Q: The target is acylphosphatase, with this sequence: METRKLIVSGIVQGVGFRWSTQALANKMNIPGTVKNNPDGTVTIYLQGESSDIDHFIEKLPSASGFAHIENIEQESVPSVEKMHDFHVLY

The starting nanobody, numbered sequentially along its chain, is: QVQLVESGGALVQPGGSLRLSCAASGRTFSIFSIFWYRQAPGKEREWVAYILLPLGRTLYEDSVKGRFTISRDDARNTVYLQMNSLKPEDTAVYYCAAVDHRIGEHYEYWGQGTQVTVSS

Predicted starting complex, target first:
């Protein structure tokens, strides 16, 4: 069990990416959050087993037809609170 | 309903320049993400340039960076692609696409395309 922070860059805003991310997370039963950042990147938090998170990241580029991911920065972060659902944040 | 019309495609020599236009009718562009895509014969359609409206953030596919510039004219509800230093590999049908995705709804609109041919 870990919490992983992703910073996703590329064509990831205004193209349905946050909702595609939520749909993938729900399909894979992985709780967390997704939020657009002012600099045009997207922050995703995922909480779960490392192998499930790795699989999610592998599928993420194909989750939206108009999104084009250039880079995903990853880091494991402290799990402050247990998450139960996946939410799109504004 | 949004209709998109591309124009400006032509035959040009290598090293030449061309400006494509994507005019919208039916709604303003102010909330759409606008792409330019291209499709060469026998190849899959690939993105070329992107602008996030209204913020104006732009991105370009690597092979066109520094040569192509996307811009907009809000008064004419039109997005442009300025193409400089054209190469034979830029030969394709160029399409504009408008994408609006808000609150679980997804709208995408495509133009009919305009042919760009770069040849001696």
């Amino acid at each position: 069990m870990e919490t992983r922070k992703l910073i996703v860059s590329g064509i990831v805003q205004g193209v349905g990416f946050r909702w595609s991310t939520q749909a993938l997370a729900n399909k894979m039963n992985i709780p967390g959050t997704v939020k657009n950042n002012p600099d045009g990147t997207v922050t995703i938090y995922l909480q779960g087993e490392s192998s499930d998170i790795d699989h999610f990241i592998e599928k993420l580029p194909s989750a939206s037809g108009f999104a084009h991911i250039e880079n995903i920065e990853q880091e494991s972060v402290p799990s402050v609170e247990k998450m139960h659902d996946f939410h799109v944040l504004y | 309903q949004v209709q998109l019309v591309e124009s400006g495609g032509a035959l040009v020599q290598p090293g030449g320049s061309l400006r494509l236009s994507c005019a919208a009718s039916g709604r303003t562009f102010s909330i759409f993400s606008i792409f330019w895509y291209r499709q060469a014969p026998g190849k899959e359609r690939e993105w070329v340039a992107y602008i996030l409206l209204p913020l104006g953030r732009t991105l370009y596919e690597d092979s066109v960076k520094g040569r192509f510039t996307i811009s907009r004219d809000d008064a004419r509800n039109t997005v442009y692609l300025q193409m400089n230093s054209l190469k034979p590999e830029d030969t394709a049908v160029y399409y504009c696409a408008a994408v609006d995705h808000r609150i679980g709804e997804h709208y995408e609109y495509w133009g009919q395309g305009t042919q760009v041919t770069v040849s001696s």

A: All structures and binding outcomes here are computed from models of the complex, not measured.

Q: What does R57S do in the binder's CDR2?

A: It comes out behind the starting design in the prediction. Arginine lies against target G40, and serine may be too short to reach it, though the mutant cannot be placed reliably on the target.

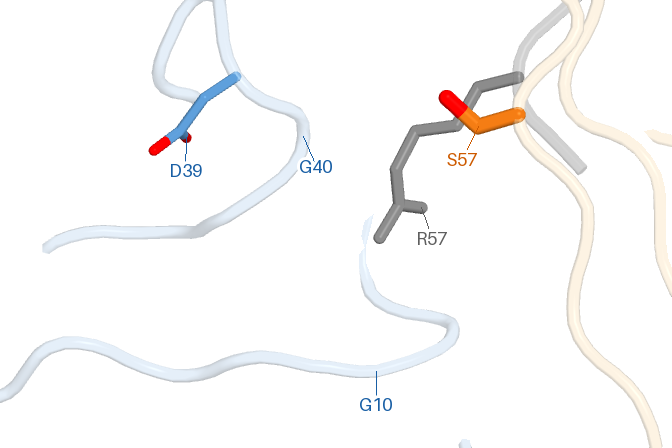
R57S beside target G10, D39 and G40, with the old side chain gray, the new one orange and target residues blue. Only one of the repeated predictions is pictured each time, with dashes for its possible hydrogen bonds; the text goes by what most predictions agree on, which may be fewer bonds.

Q: And R57D?

A: This is also a predicted loss, with an uncertain binding geometry. Aspartate reverses the charge, but since neutral serine falls behind too, lost reach toward target G40 could explain both.

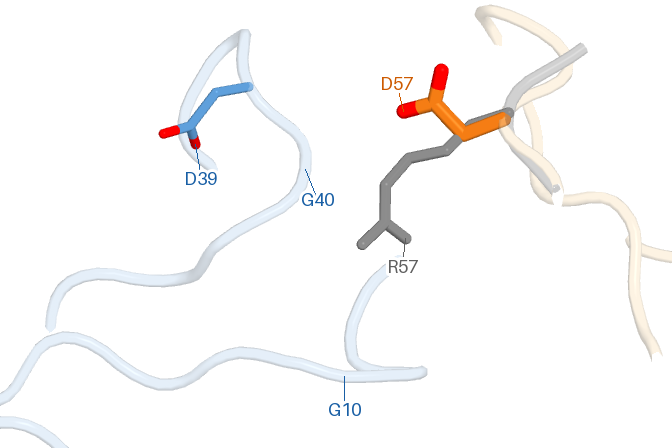
R57D laid onto the earlier design's pose, with target G10, D39 and G40.

Q: How does L52T fare in the same loop?

A: It is computed to be unfavorable. Leucine rests against target Q13, which the shorter, more polar threonine might cover less well. The model gives no dependable view of the new contacts.

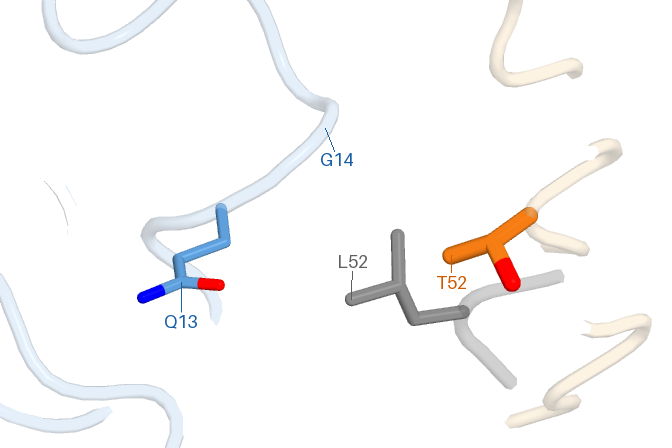
L52T with target Q13 and G14.

Q: What about F35Y in CDR1?

A: The mutant is less likely to bind, by the model, so the start remains the running best. Phenylalanine meets a hydrophobic patch of target I11, V15 and F66. An added hydroxyl may be hard to bury there, although the mutant's placement is too uncertain to confirm that.

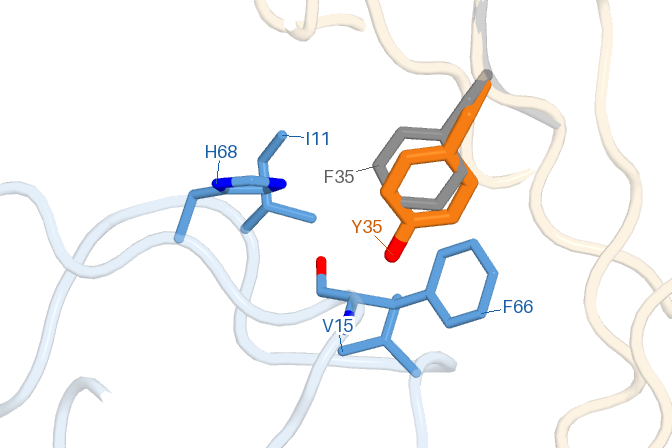
F35Y laid onto the earlier design's pose, with target I11, V15, F66 and H68.

Q: What happens with H101E in CDR3?

A: It is a large predicted gain and becomes the running best. Histidine simply leans on target G16 and W19. Glutamate nestles against target G14 and G16, hydrogen-bonds to the backbone of V15 and G16, and forms a salt bridge with R18. The backbone of binder R102 also gains a hydrogen bond to target W19. Backbone amides beside an arginine make a natural site for a negative charge, which probably explains the gain.

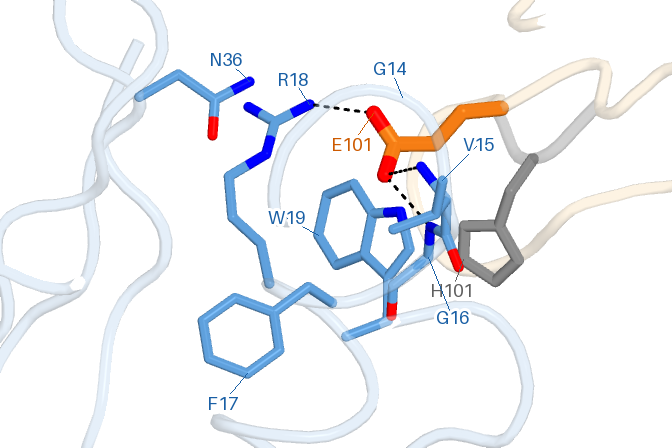
H101E with target G14 through W19 and N36.

Q: From there, what does E101F do?

A: It comes out far behind in the prediction. The ring contacts target V15, G16 and F66 but cannot supply glutamate's hydrogen bonds or salt bridge. Binder L52 also loses its contact with target Q13, and binder R102 its bond to target W19.

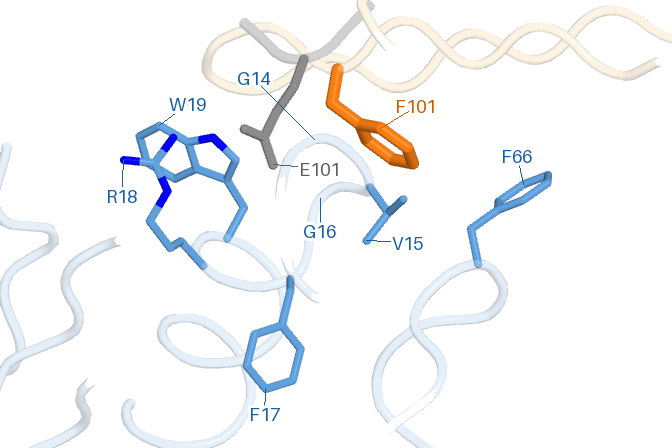
E101F with target G14 through W19 and F66.

Q: And E101S?

A: That is a large predicted loss too. Serine keeps contact with target G14 and a hydrogen bond to the G16 backbone, but loses the V15 bond and R18 salt bridge. Polarity apparently falls short without glutamate's charge and length.

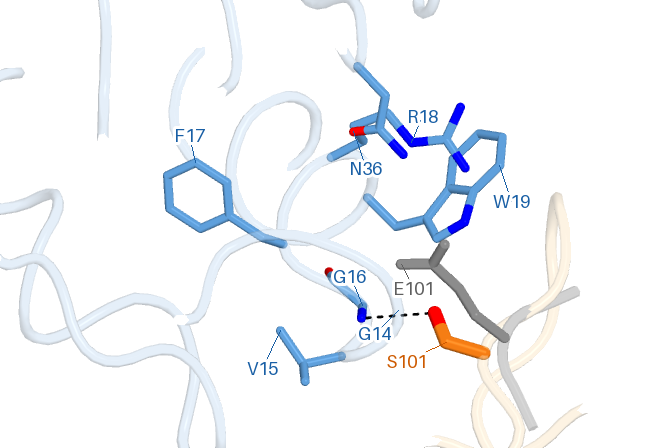
E101S with target G14 through W19 and N36.

Q: How does H106V in CDR3 compare?

A: It comes out ahead in the prediction and joins H101E in the running best. Before the substitution, histidine only grazes target V15, G16 and F66; valine brushes V15, G16 and W19. Binder E101 gains contact with target W19, so the smaller side chain may help indirectly by letting the loop settle.

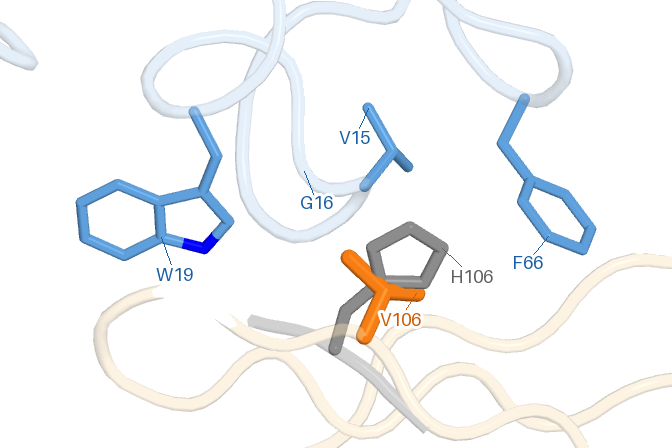
H106V with target V15, G16, W19 and F66.

Q: What about V99P, also in CDR3?

A: It is computed to be strongly unfavorable. Proline keeps valine's contact with target F66 and adds V15, while binder S33 gains packing against target G14. However, binder E101 loses its hydrogen bond to target V15. Proline's constrained backbone may disturb how the loop presents the glutamate.

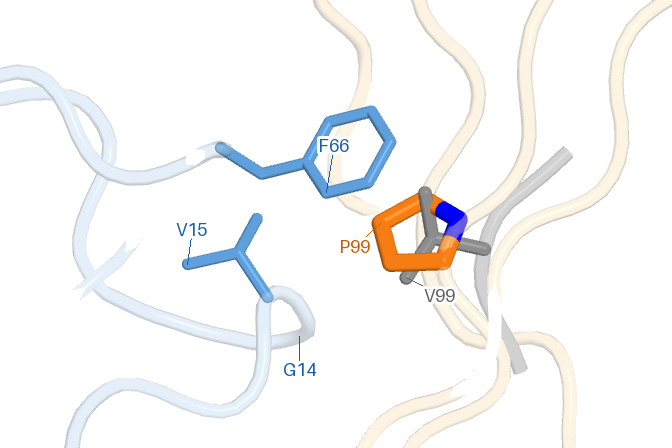
V99P with target G14, V15 and F66.

Q: What does E105D do in that loop?

A: The prediction is about level, and the running best keeps E105. Glutamate just skims target W19, whereas aspartate hydrogen-bonds to it through the binder's backbone. The charge is conserved, and the extra bond brings no evident benefit.

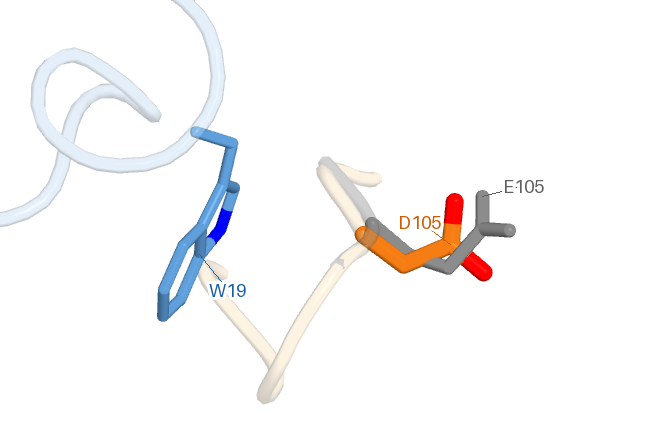
E105D with target W19.

Q: And the nearby I103N?

A: This mutant is less likely to bind, by the model. Isoleucine lightly touches target W19 and Y90, while asparagine makes no lasting contact, and binder R102 loses its bond to target W19. A hydrophobic side chain may help hold this stretch of CDR3 in place.

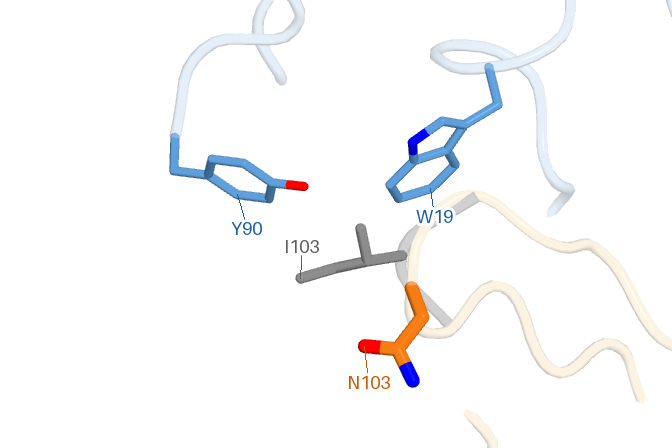
I103N with target W19 and Y90.

Q: How does the CDR3 pair E101Y/E108W fare?

A: It is a large predicted loss. It removes the glutamate bonded to target V15, G16 and R18, along with the one resting against target F66. No trustworthy arrangement of the complex emerges, and this mutant alone cannot apportion the blame.

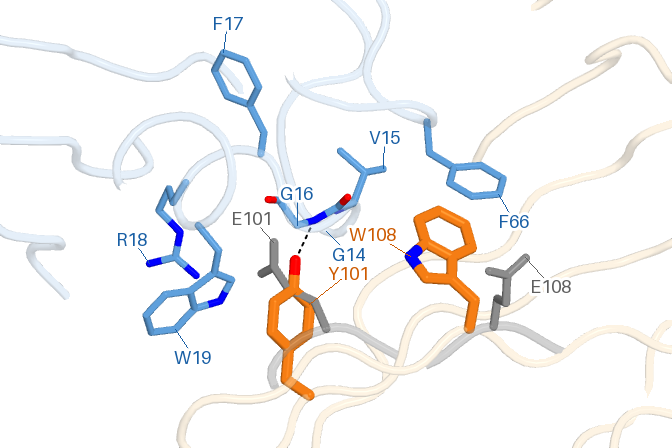
E101Y/E108W with target G14 through W19 and F66.

Q: What about E101Y by itself?

A: It also comes out far behind in the prediction. Tyrosine contacts target G14 and W19, but the backbone hydrogen bonds and salt bridge disappear, as does the bond from binder R102 to target W19. This substitution could account for the pair's result, leaving the effect of E108W unknown.

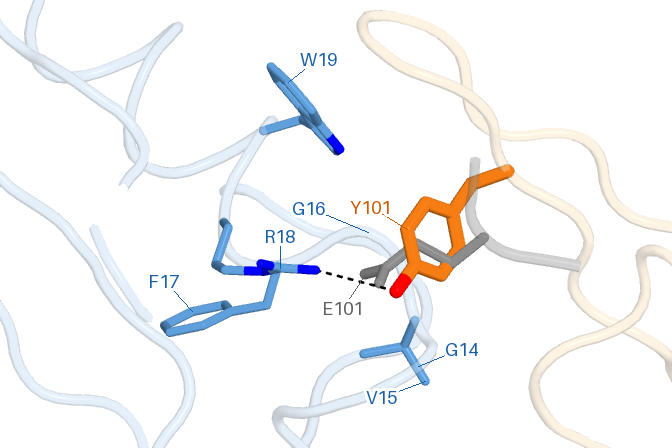
E101Y with target G14 through W19.

Q: What happens with F32D/L55G, across CDR1 and CDR2?

A: The pair is computed to be favorable, and both enter the running best. Binder F32 has no stable partner on the target, whereas aspartate sits against target G14. Binder L55 brushes target Q13, P38 and G40, and glycine gives up those faint contacts. Binder V106 also settles against target G16. The new contacts or a more flexible CDR2 might help, but neither substitution can be credited separately.

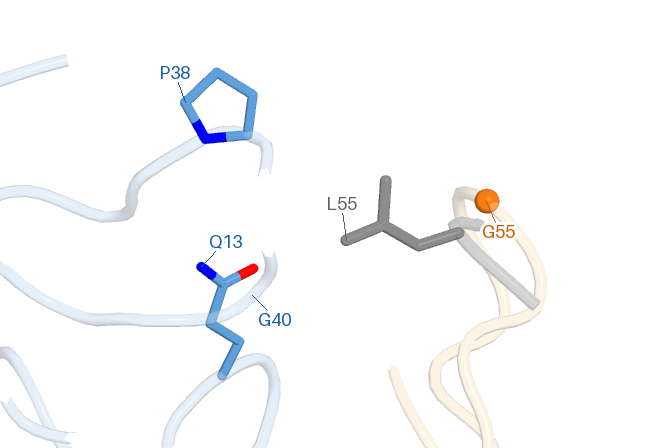
L55G with target Q13, P38 and G40.

Q: How does V99W/I103L in CDR3 compare?

A: It is far less likely to bind, by the model. Tryptophan contacts target V15 and F66, as valine now does, while leucine only grazes target W19 and Y90 where isoleucine sits firmly against W19. Binder S33 and V106 gain contacts with target G14 and W19, respectively, but binder D32 loses target G14, binder F35 loses target F66, and binder R102 loses its hydrogen bond. Crowding by tryptophan is plausible, though the two effects are not separated.

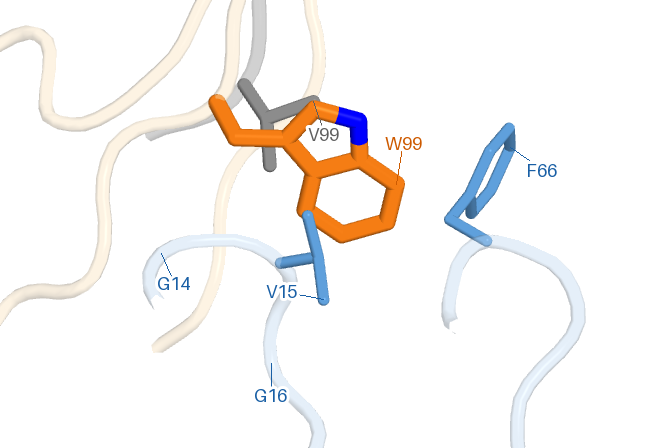
V99W with target G14, V15, G16 and F66.

Q: And F35R in CDR1?

A: The predicted loss is large. Arginine hydrogen-bonds to the backbone of target F66 but gives up phenylalanine's packing against I11, V15 and F66. Binder V99 and W110 lose their hold on target F66 as well. Together with F35Y, this suggests that the patch prefers a wholly nonpolar partner.

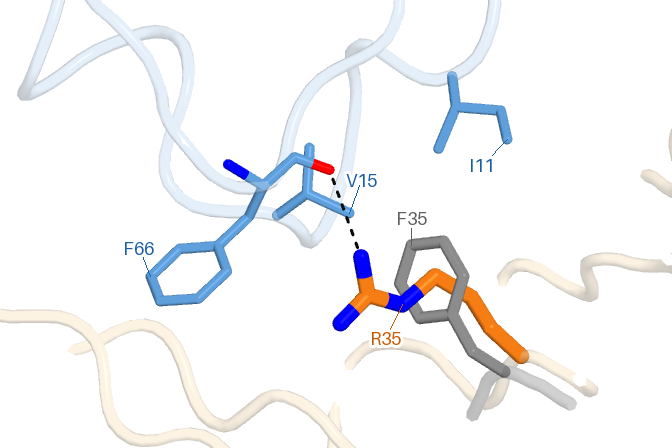
F35R with target I11, V15 and F66.

Q: Which design is best overall?

A: The one carrying F32D/L55G/H101E/H106V, which comes out far ahead of the start in the prediction and has a confidently modelled interface. Its sequence is: QVQLVESGGALVQPGGSLRLSCAASGRTFSIDSIFWYRQAPGKEREWVAYILLPGGRTLYEDSVKGRFTISRDDARNTVYLQMNSLKPEDTAVYYCAAVDERIGEVYEYWGQGTQVTVSS

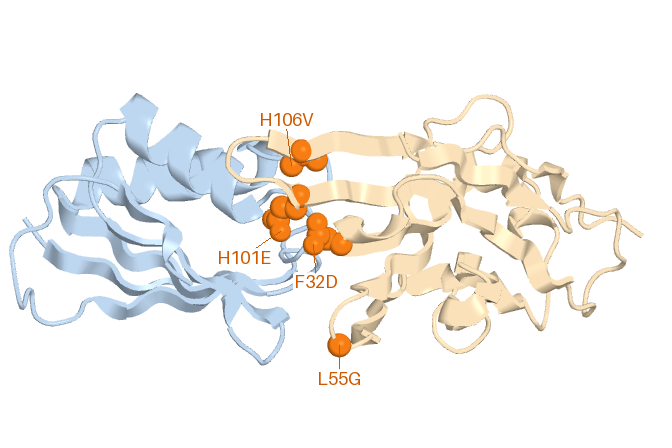
The whole final complex, with the target pale blue, the binder pale orange and side chains that differ from the start as orange spheres.

Q: What does this target want from a binder?

A: Above all, the predictions favor glutamate at binder position 101, where it can reach both the backbone around target G16 and the charge of target R18. They also favor nonpolar cover for target I11, V15 and F66, supplied by binder F35 and V99 with framework W47 and W110 alongside. Binder S33 and Y50 hydrogen-bond to the backbone of target G14 and Q13, though no mutant tests their importance.

Around that core, the model prefers a binder with long R57, hydrophobic L52 and I103, compact V106, and D32 together with G55. It disfavors aromatic residues or serine at 101, polar groups at 35, and the shorter replacements at 52 and 57. It also argues against proline at 99 and the V99W/I103L pair, both of which add some contacts while costing CDR3 a hydrogen bond to the target.